# Editing a minibinder against a helix-turn-helix protein

The target, a helix-turn-helix domain-containing protein from Actinomycetes: MDRMARVPSPIAALVGSRIVARRKELGISAAELSRRSGVSAANISFYENGRSLMNIGSLLRIASALEIDPSVLLDGVQLAVTEQQEYRG

The starting design, a 71-residue minibinder: PSEEEKAALIEDAKQEAKDEEAKQVKEADEAVDAMGRSKEAKEELKRLLRPYIKLHVKLALKQNILEIRNA

The two are predicted to dock like this:
């Protein structure tokens, strides 16, 4: 067991940190990201803090609003997801 | 709810998760197909997104089951 249950998914934390980093690189607020993406400000807060993994629609909208390819948010994520799923019966 | 009722709700939740996964795959495929990139790049992105969708649906199902059991 890697860590105490502070974050439900390491993947949610990784993706969230990338959203925060890119948003700050663009110099936009979470409210502006919400406006661009159509994703509520509350949900953006949950996603940025790794509290919740966003659904595919939100992922694609947020990537578009951040002016990046969705693969940028998911770099390295597919390996971690595949490893977890392959050992599930 | 009784233990039998909880079990039935959990089976319903599992079926709903399968339906939701199919819905998200279709939504992702349509969004990717609308992008202005090569057919090969579109297929590569679809392959990237599918495991992510499965994980998202799995975590949502896990949370739903937890709520049913704690009801």
């Amino acid at each position: 067991m890697d860590r105490m249950a502070r974050v439900p998914s390491p993947i949610a934390a990784l993706v969230g940190s990338r959203i925060v980093a890119r948003r700050k690189e663009l110099g936009i607020s979470a409210a502006e990201l919400s406006r661009r993406s159509g994703v509520s400000a509350a949900n953006i807060s949950f996603y940025e803090n790794g509290r919740s993994l966003m659904n595919i629609g939100s992922l694609l909208r947020i990537a578009s609003a951040l002016e990046i390819d969705p693969s940028v948010l998911l770099d390295g994520v597919q390996l971690a997801v595949t490893e977890q799923q392959e050992y599930r019966g | 709810p009784s233990e039998e009722e909880k079990a039935a709700l959990i089976e319903d939740a599992k079926q709903e998760a399968k339906d939701e996964e199919a819905k998200q795959v279709k939504e992702a495929d349509e969004a990717v197909d609308a992008m202005g990139r090569s057919k090969e790049a579109k297929e590569e992105l679809k392959r990237l997104l599918r495991p992510y969708i499965k994980l998202h649906v799995k975590l949502a199902l896990k949370q739903n089951i937890l709520e049913i059991r704690n009801a």

The site is a largely hydrophobic surface that includes the target's Ile11, Ile56, Leu59 and Leu74, along with a loop running through Leu53, Met54 and Asn55. The binder's first helix rests against target Ile56. Its second helix covers the wider patch, with binder Tyr52 and His56 hydrogen bonding to the backbone of the target loop. Between the helices, binder Arg37 forms a salt bridge with target Asp69.

All structures and binding outcomes here are computer predictions rather than measurements. Each step applies edits to the binder and compares the result with the running best.

## Step 1: Glu27Asp

Glu27Asp underperforms the starting design in silico. In the binder's first helix, Glu27 lies against target Ile56, whereas aspartate, one methylene shorter, finds no lasting partner. Binder Gln24 also loses its packing and backbone hydrogen bond to Ile56. Small gains elsewhere do not compensate, which suggests that cover over this isoleucine matters in the starting pose.

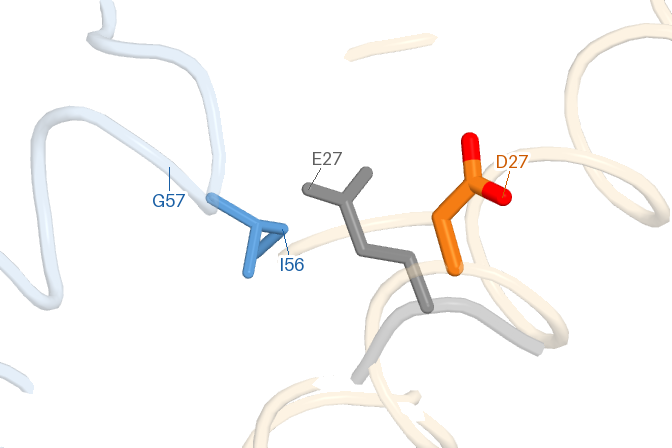
Glu27Asp beside target Ile56 and Gly57, with the old side chain gray, the new one orange and target residues blue. Dashes in these pictures mark polar contacts in a single prediction; the text follows the consensus of the predictions, so the two can differ.

## Step 2: Ala28Ile + Pro51Leu

The predicted effect of Ala28Ile + Pro51Leu is negative. Isoleucine touches target Ile56 just as alanine does, and Leu51, in the second helix, only grazes target Gln78. The added bulk brings little new contact, while binder Gln24 loses its hydrogen bond. Either edit could be responsible.

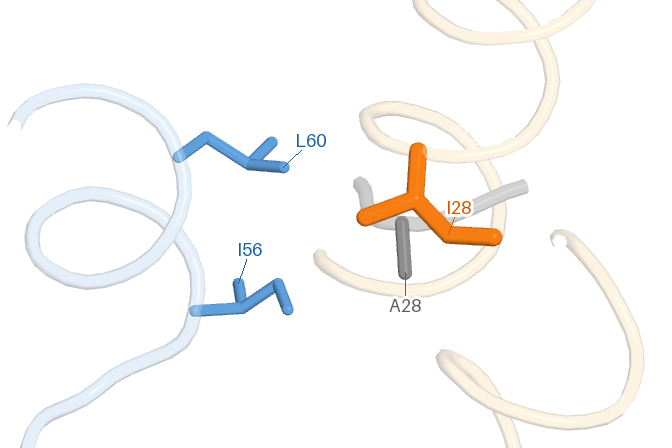
Ala28Ile with target Ile56 and Leu60.

## Step 3: Ala28Pro + Lys58Arg

Ala28Pro + Lys58Arg underperforms badly in silico, and no reliable bound arrangement emerges. Binder Ala28 sits within a helix, facing target Ile56, while Lys58 has no stable partner. Proline cannot donate a helical backbone hydrogen bond, making it the likelier culprit, though the edits are not tested apart.

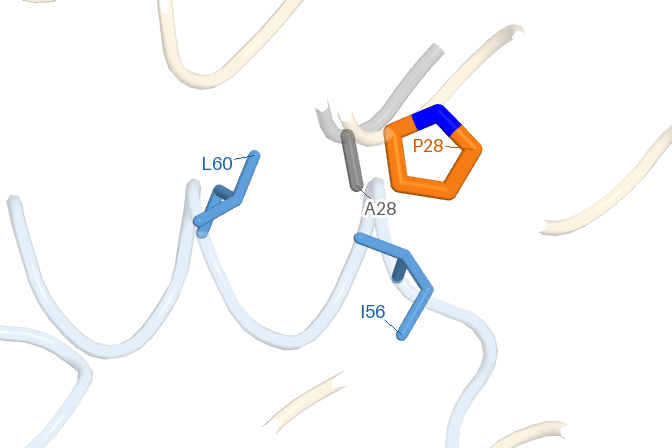
Ala28Pro near target Ile56 and Leu60.

## Step 4: Gln24Phe + Tyr52Val

For Gln24Phe + Tyr52Val, the predicted effect is strongly negative, and the binder again cannot be placed with confidence. Its Tyr52 spans the target's Leu53, Ile56, Leu59 and Leu74 and hydrogen bonds to the Met54 backbone. Valine has neither that reach nor a polar group. Phenylalanine likewise cannot copy Gln24's hydrogen bond to target Ile56, so both edits may contribute.

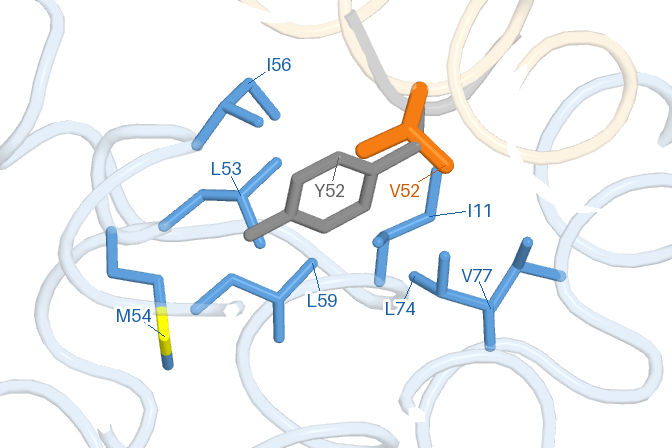
Tyr52Val amid target Leu53, Met54, Ile56, Leu59 and Leu74.

## Step 5: Glu27Gln + Ile53Met

Glu27Gln + Ile53Met also underperforms in silico. Glutamine keeps the length of glutamate without the charge, yet only brushes target Ile56. Methionine at binder position 53 meets Ile56 as isoleucine does. Looser cover of that residue would echo step 1, but the contacts change too little to settle the cause. The starting design remains the running best.

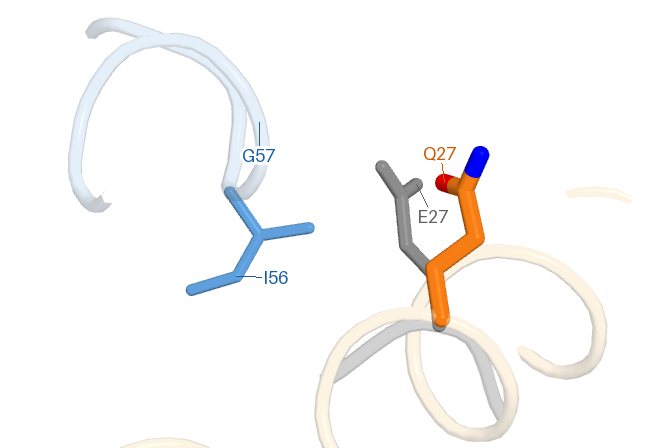
Glu27Gln next to target Ile56 and Gly57.

## Step 6: Leu59Tyr

Leu59Tyr has a positive predicted effect and is carried forward. Farther along the binder's second helix, Leu59 hardly reaches the target's Ser9 and Leu53. Tyrosine settles against both, and the binder shifts its position. A longer, flat side chain plausibly bridges a gap that leucine leaves open. As this edit is made alone, the gain belongs to it.

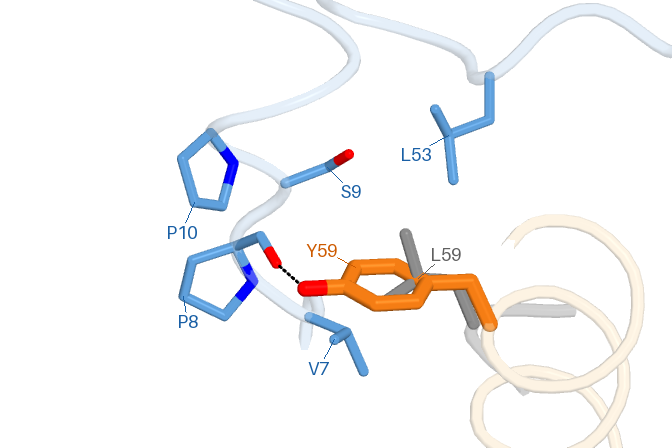
Leu59Tyr with target Val7, Pro8, Ser9, Pro10 and Leu53.

## Step 7: Tyr52Phe + His56Asn

In silico, Tyr52Phe + His56Asn underperforms the new running best by a wide margin. Phe52 still finds hydrophobic partners, including the target's Ile11, Leu74 and Val77, but the hydrogen bond to Met54 disappears with the hydroxyl. Asn56 gives up histidine's bond to the target Leu53 backbone and barely skims the loop. The binder moves, and its Gln24 leaves target Ile56. Nonpolar contact apparently cannot replace these directional bonds.

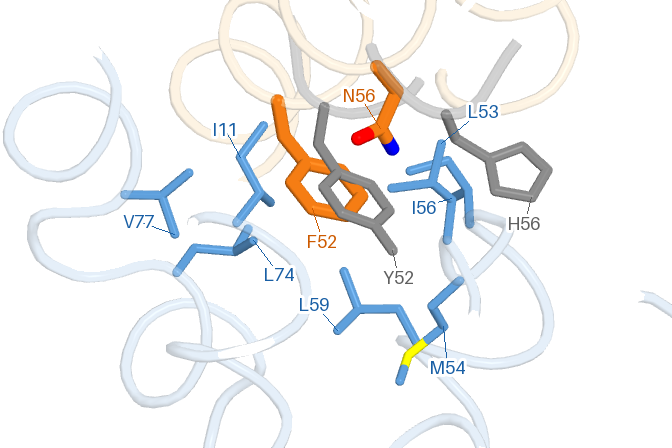
Tyr52Phe + His56Asn facing target Ile11, Leu53, Met54, Leu74 and Val77.

## Step 8: Glu20Phe + Leu55Lys

Glu20Phe + Leu55Lys outperforms the running best in silico and replaces it. Glu20, in the first helix, has no regular partner, whereas phenylalanine lies against the target's Asp2, Met4, Ala5 and Leu53. Lys55 retains leucine's contacts with target Ile11 and Val81 and adds a hydrogen bond to the Ala80 backbone.

The pose changes as well. Binder Glu16 now touches target Met4 and forms a salt bridge with Arg3, while binder Gln24 leaves target Ile56 and binder His56 loses its bond to target Leu53. Engaging the target's N-terminal segment may outweigh those losses, though this step cannot divide the credit between the edits.

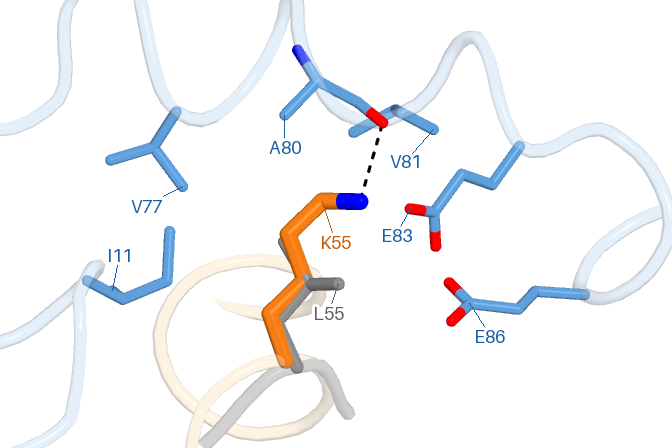
Leu55Lys near target Ile11, Ala80 and Val81, with the old binder laid onto the new pose.

## Step 9: Tyr52Phe + Tyr59Lys

A large negative effect is predicted for Tyr52Phe + Tyr59Lys, which yields no trustworthy complex. In the running best, binder Tyr52 fills the hydrophobic patch and bonds to the target Met54 backbone, while Tyr59 covers the target's Val7, Ser9 and Pro10. Removing a hydroxyl from one and the ring from the other probably weakens two supports at once.

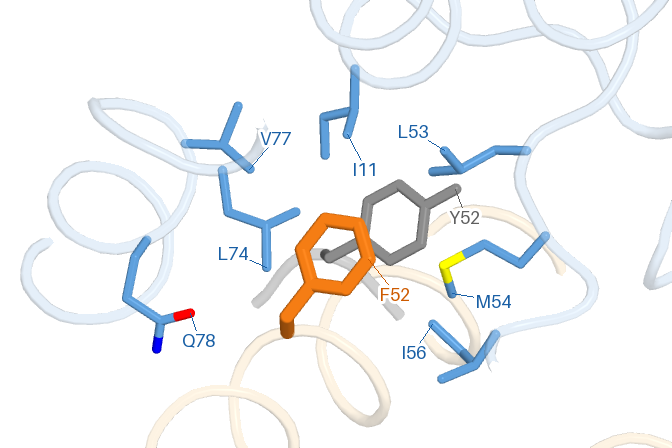
Tyr52Phe among target Ile11, Leu53, Met54, Ile56 and Leu74.

## Step 10: Pro51Gly + Lys55Arg

The predicted effect of Pro51Gly + Lys55Arg is roughly neutral, so neither edit is kept. Glycine loosens proline's contact with the target's Val77 and Gln78. Arginine stays on target Ile11 and trades lysine's hydrogen bond to Ala80 for bonds to the backbones of Val77 and Gln78. This edge may accept several arrangements, or a gain and a loss may cancel.

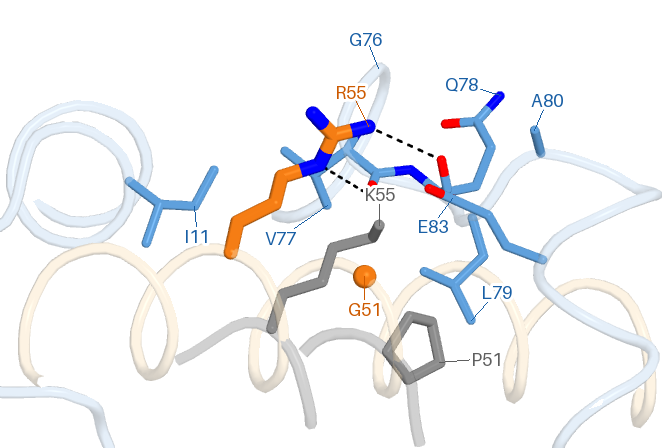
Pro51Gly + Lys55Arg beside target Ile11, Val77, Gln78 and Ala80.

## Step 11: Leu49Phe

Leu49Phe performs about level with the running best in silico and is set aside. In the second helix, Leu49 touches the target's Ile56 and Leu74, and phenylalanine adds target Leu59. Binder Ala31 also gains Ile56, but binder Tyr52 loses both Ile56 and Leu59. The ring seems largely to take over surface that its neighbor already covers.

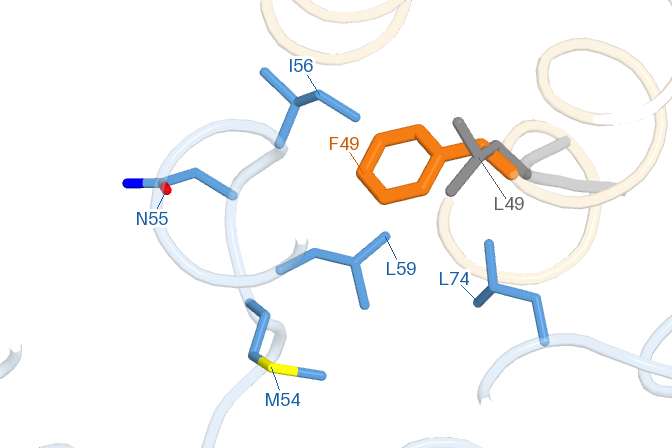
Leu49Phe against target Ile56, Leu59 and Leu74.

## Step 12: His56Phe + Tyr59Leu

With His56Phe + Tyr59Leu, the predicted effect is sharply negative. Binder His56 now hydrogen bonds to target Ser9 and the Met4 backbone. Phenylalanine packs against the target's Met4, Ala5 and the Leu53 loop but can make neither bond. Leucine at binder position 59 scarcely meets Ser9, reversing step 6. The binder shifts, and its Glu16 and Phe20 lose part of their N-terminal contact. Lost hydrogen bonding and lost reach probably both count.

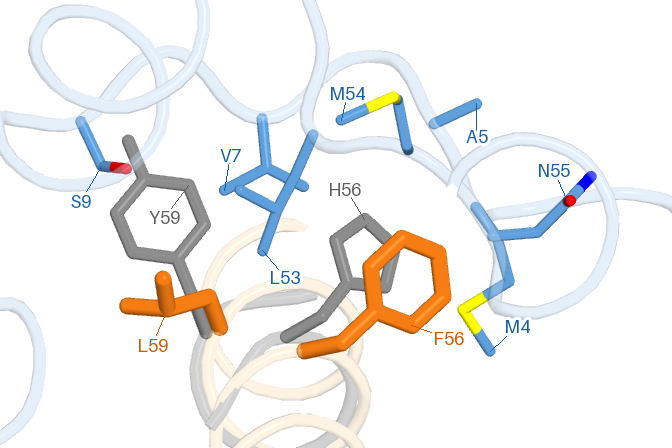
His56Phe + Tyr59Leu near target Met4, Val7, Ser9 and Leu53, with the old binder laid onto the new pose.

## Step 13: Glu16Asp + Tyr59Val

Glu16Asp + Tyr59Val heavily underperforms in silico. Aspartate keeps the charge of Glu16 but loses its salt bridge with target Arg3 and its contact with Met4. Valine still touches the target's Ser9 and Pro10 but misses Val7. Both side chains appear too short for the N-terminal region, though their separate costs are unknown.

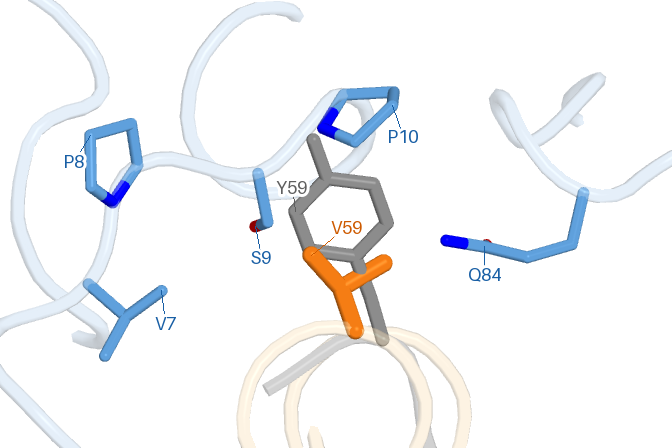
Tyr59Val with target Val7, Ser9 and Pro10.

## Step 14: Ala31Ser + Lys58Gln

Ala31Ser + Lys58Gln leaves predicted binding essentially unchanged and is not adopted. Serine, like alanine, makes only glancing contact around target Ile56 and Leu60. Glutamine drops lysine's faint contact with target Glu83 and Gln85. Both binder positions lie at the fringe, which may explain the tolerance.

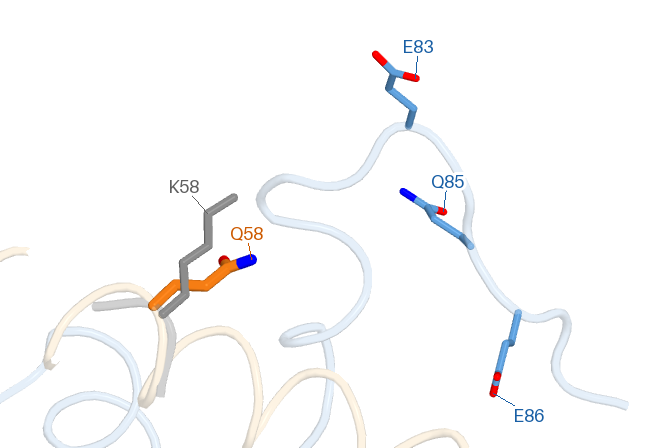
Lys58Gln near target Glu83, Gln85 and Glu86.

## Step 15: Leu49Phe + Ile53Val

The predicted effect of Leu49Phe + Ile53Val is positive, and the pair joins the running best. Phe49 reaches the target's Ile56, Leu59 and Leu74 as in step 11, and now Asn55 too. Binder Ile53 has no consistent contact in this pose, but the smaller valine nestles against target Leu53. Since Leu49Phe alone is neutral, valine makes the difference, either by itself or together with the ring. Trimming this side chain may let the helix sit more snugly.

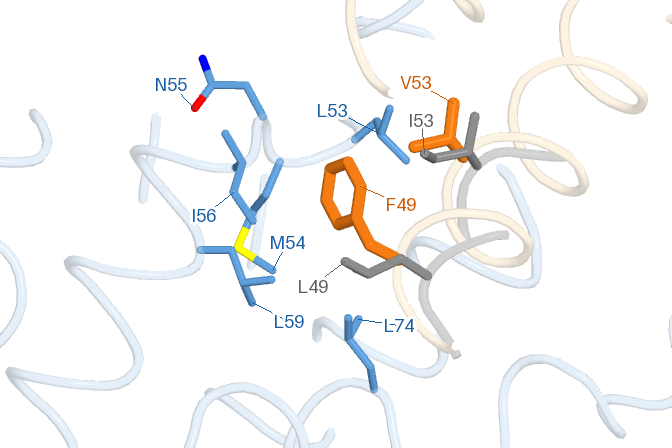
Leu49Phe + Ile53Val facing target Leu53, Asn55, Ile56, Leu59 and Leu74.

## Step 16: Lys55Leu

Lys55Leu, which restores the starting residue, is about neutral in silico, so lysine stays. Leucine keeps the contacts with target Ile11 and Gln78, adds Val81 and forgoes the hydrogen bond to Ala80. That bond therefore looks dispensable. The result also points to Glu20Phe as the main source of the gain in step 8, although the surrounding design has since changed.

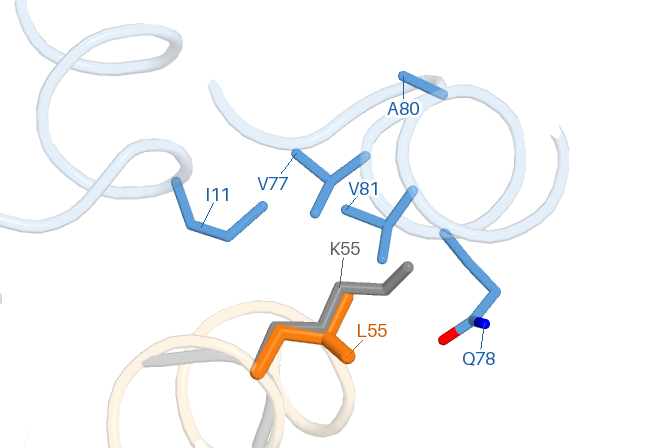
Lys55Leu with target Ile11, Gln78, Ala80 and Val81.

## The resulting design

The best design overall comes from step 15 and carries Glu20Phe + Leu49Phe + Ile53Val + Leu55Lys + Leu59Tyr. It far outperforms the start in silico, and its interface is modelled with confidence.

Its sequence: PSEEEKAALIEDAKQEAKDFEAKQVKEADEAVDAMGRSKEAKEELKRLFRPYVKKHVKYALKQNILEIRNA

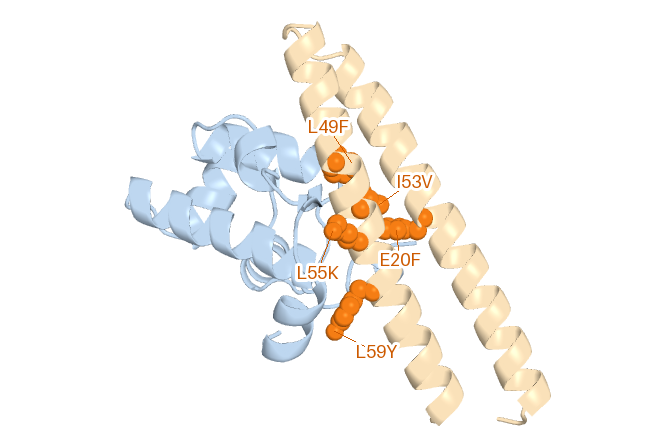
The whole final complex, with the target pale blue, the binder pale orange and side chains that differ from the start as orange spheres.

## What this target wants from a binder

The predictions favor a hydrophobic second helix secured by hydrogen bonds. Binder Tyr52 combines packing on the target's Val15, Leu53 and Leu74 with a bond to the Met54 backbone. Binder His56 bonds to target Ser9 and the backbones of Met4 and Ala5. Every design that replaces either residue fares far worse in silico, although each also carries a second edit.

Around this core, the predictions favor aromatic reach toward the target's N-terminal region: binder Tyr59 on Ser9 and Pro10, and binder Phe20 on Met1, Met4, Ala5 and Leu53. Glutamate appears preferable to aspartate at binder position 16. Over the central patch, a large Phe49 paired with a compact Val53 does well. Binder position 55 seems to accept leucine, lysine or arginine, all of which can lay aliphatic carbon against target Ile11, and positions 31 and 58 tolerate the mild changes tried. The packing of binder Leu45 and Leu48 and the salt bridge from binder Arg37 to target Asp69 persist but go untested.

The predictions argue against shortening the glutamates at binder positions 16 and 27, putting proline or extra bulk at position 28, removing the ring at position 59, and giving up the hydrogen bonds at positions 52 and 56 for nonpolar contact alone.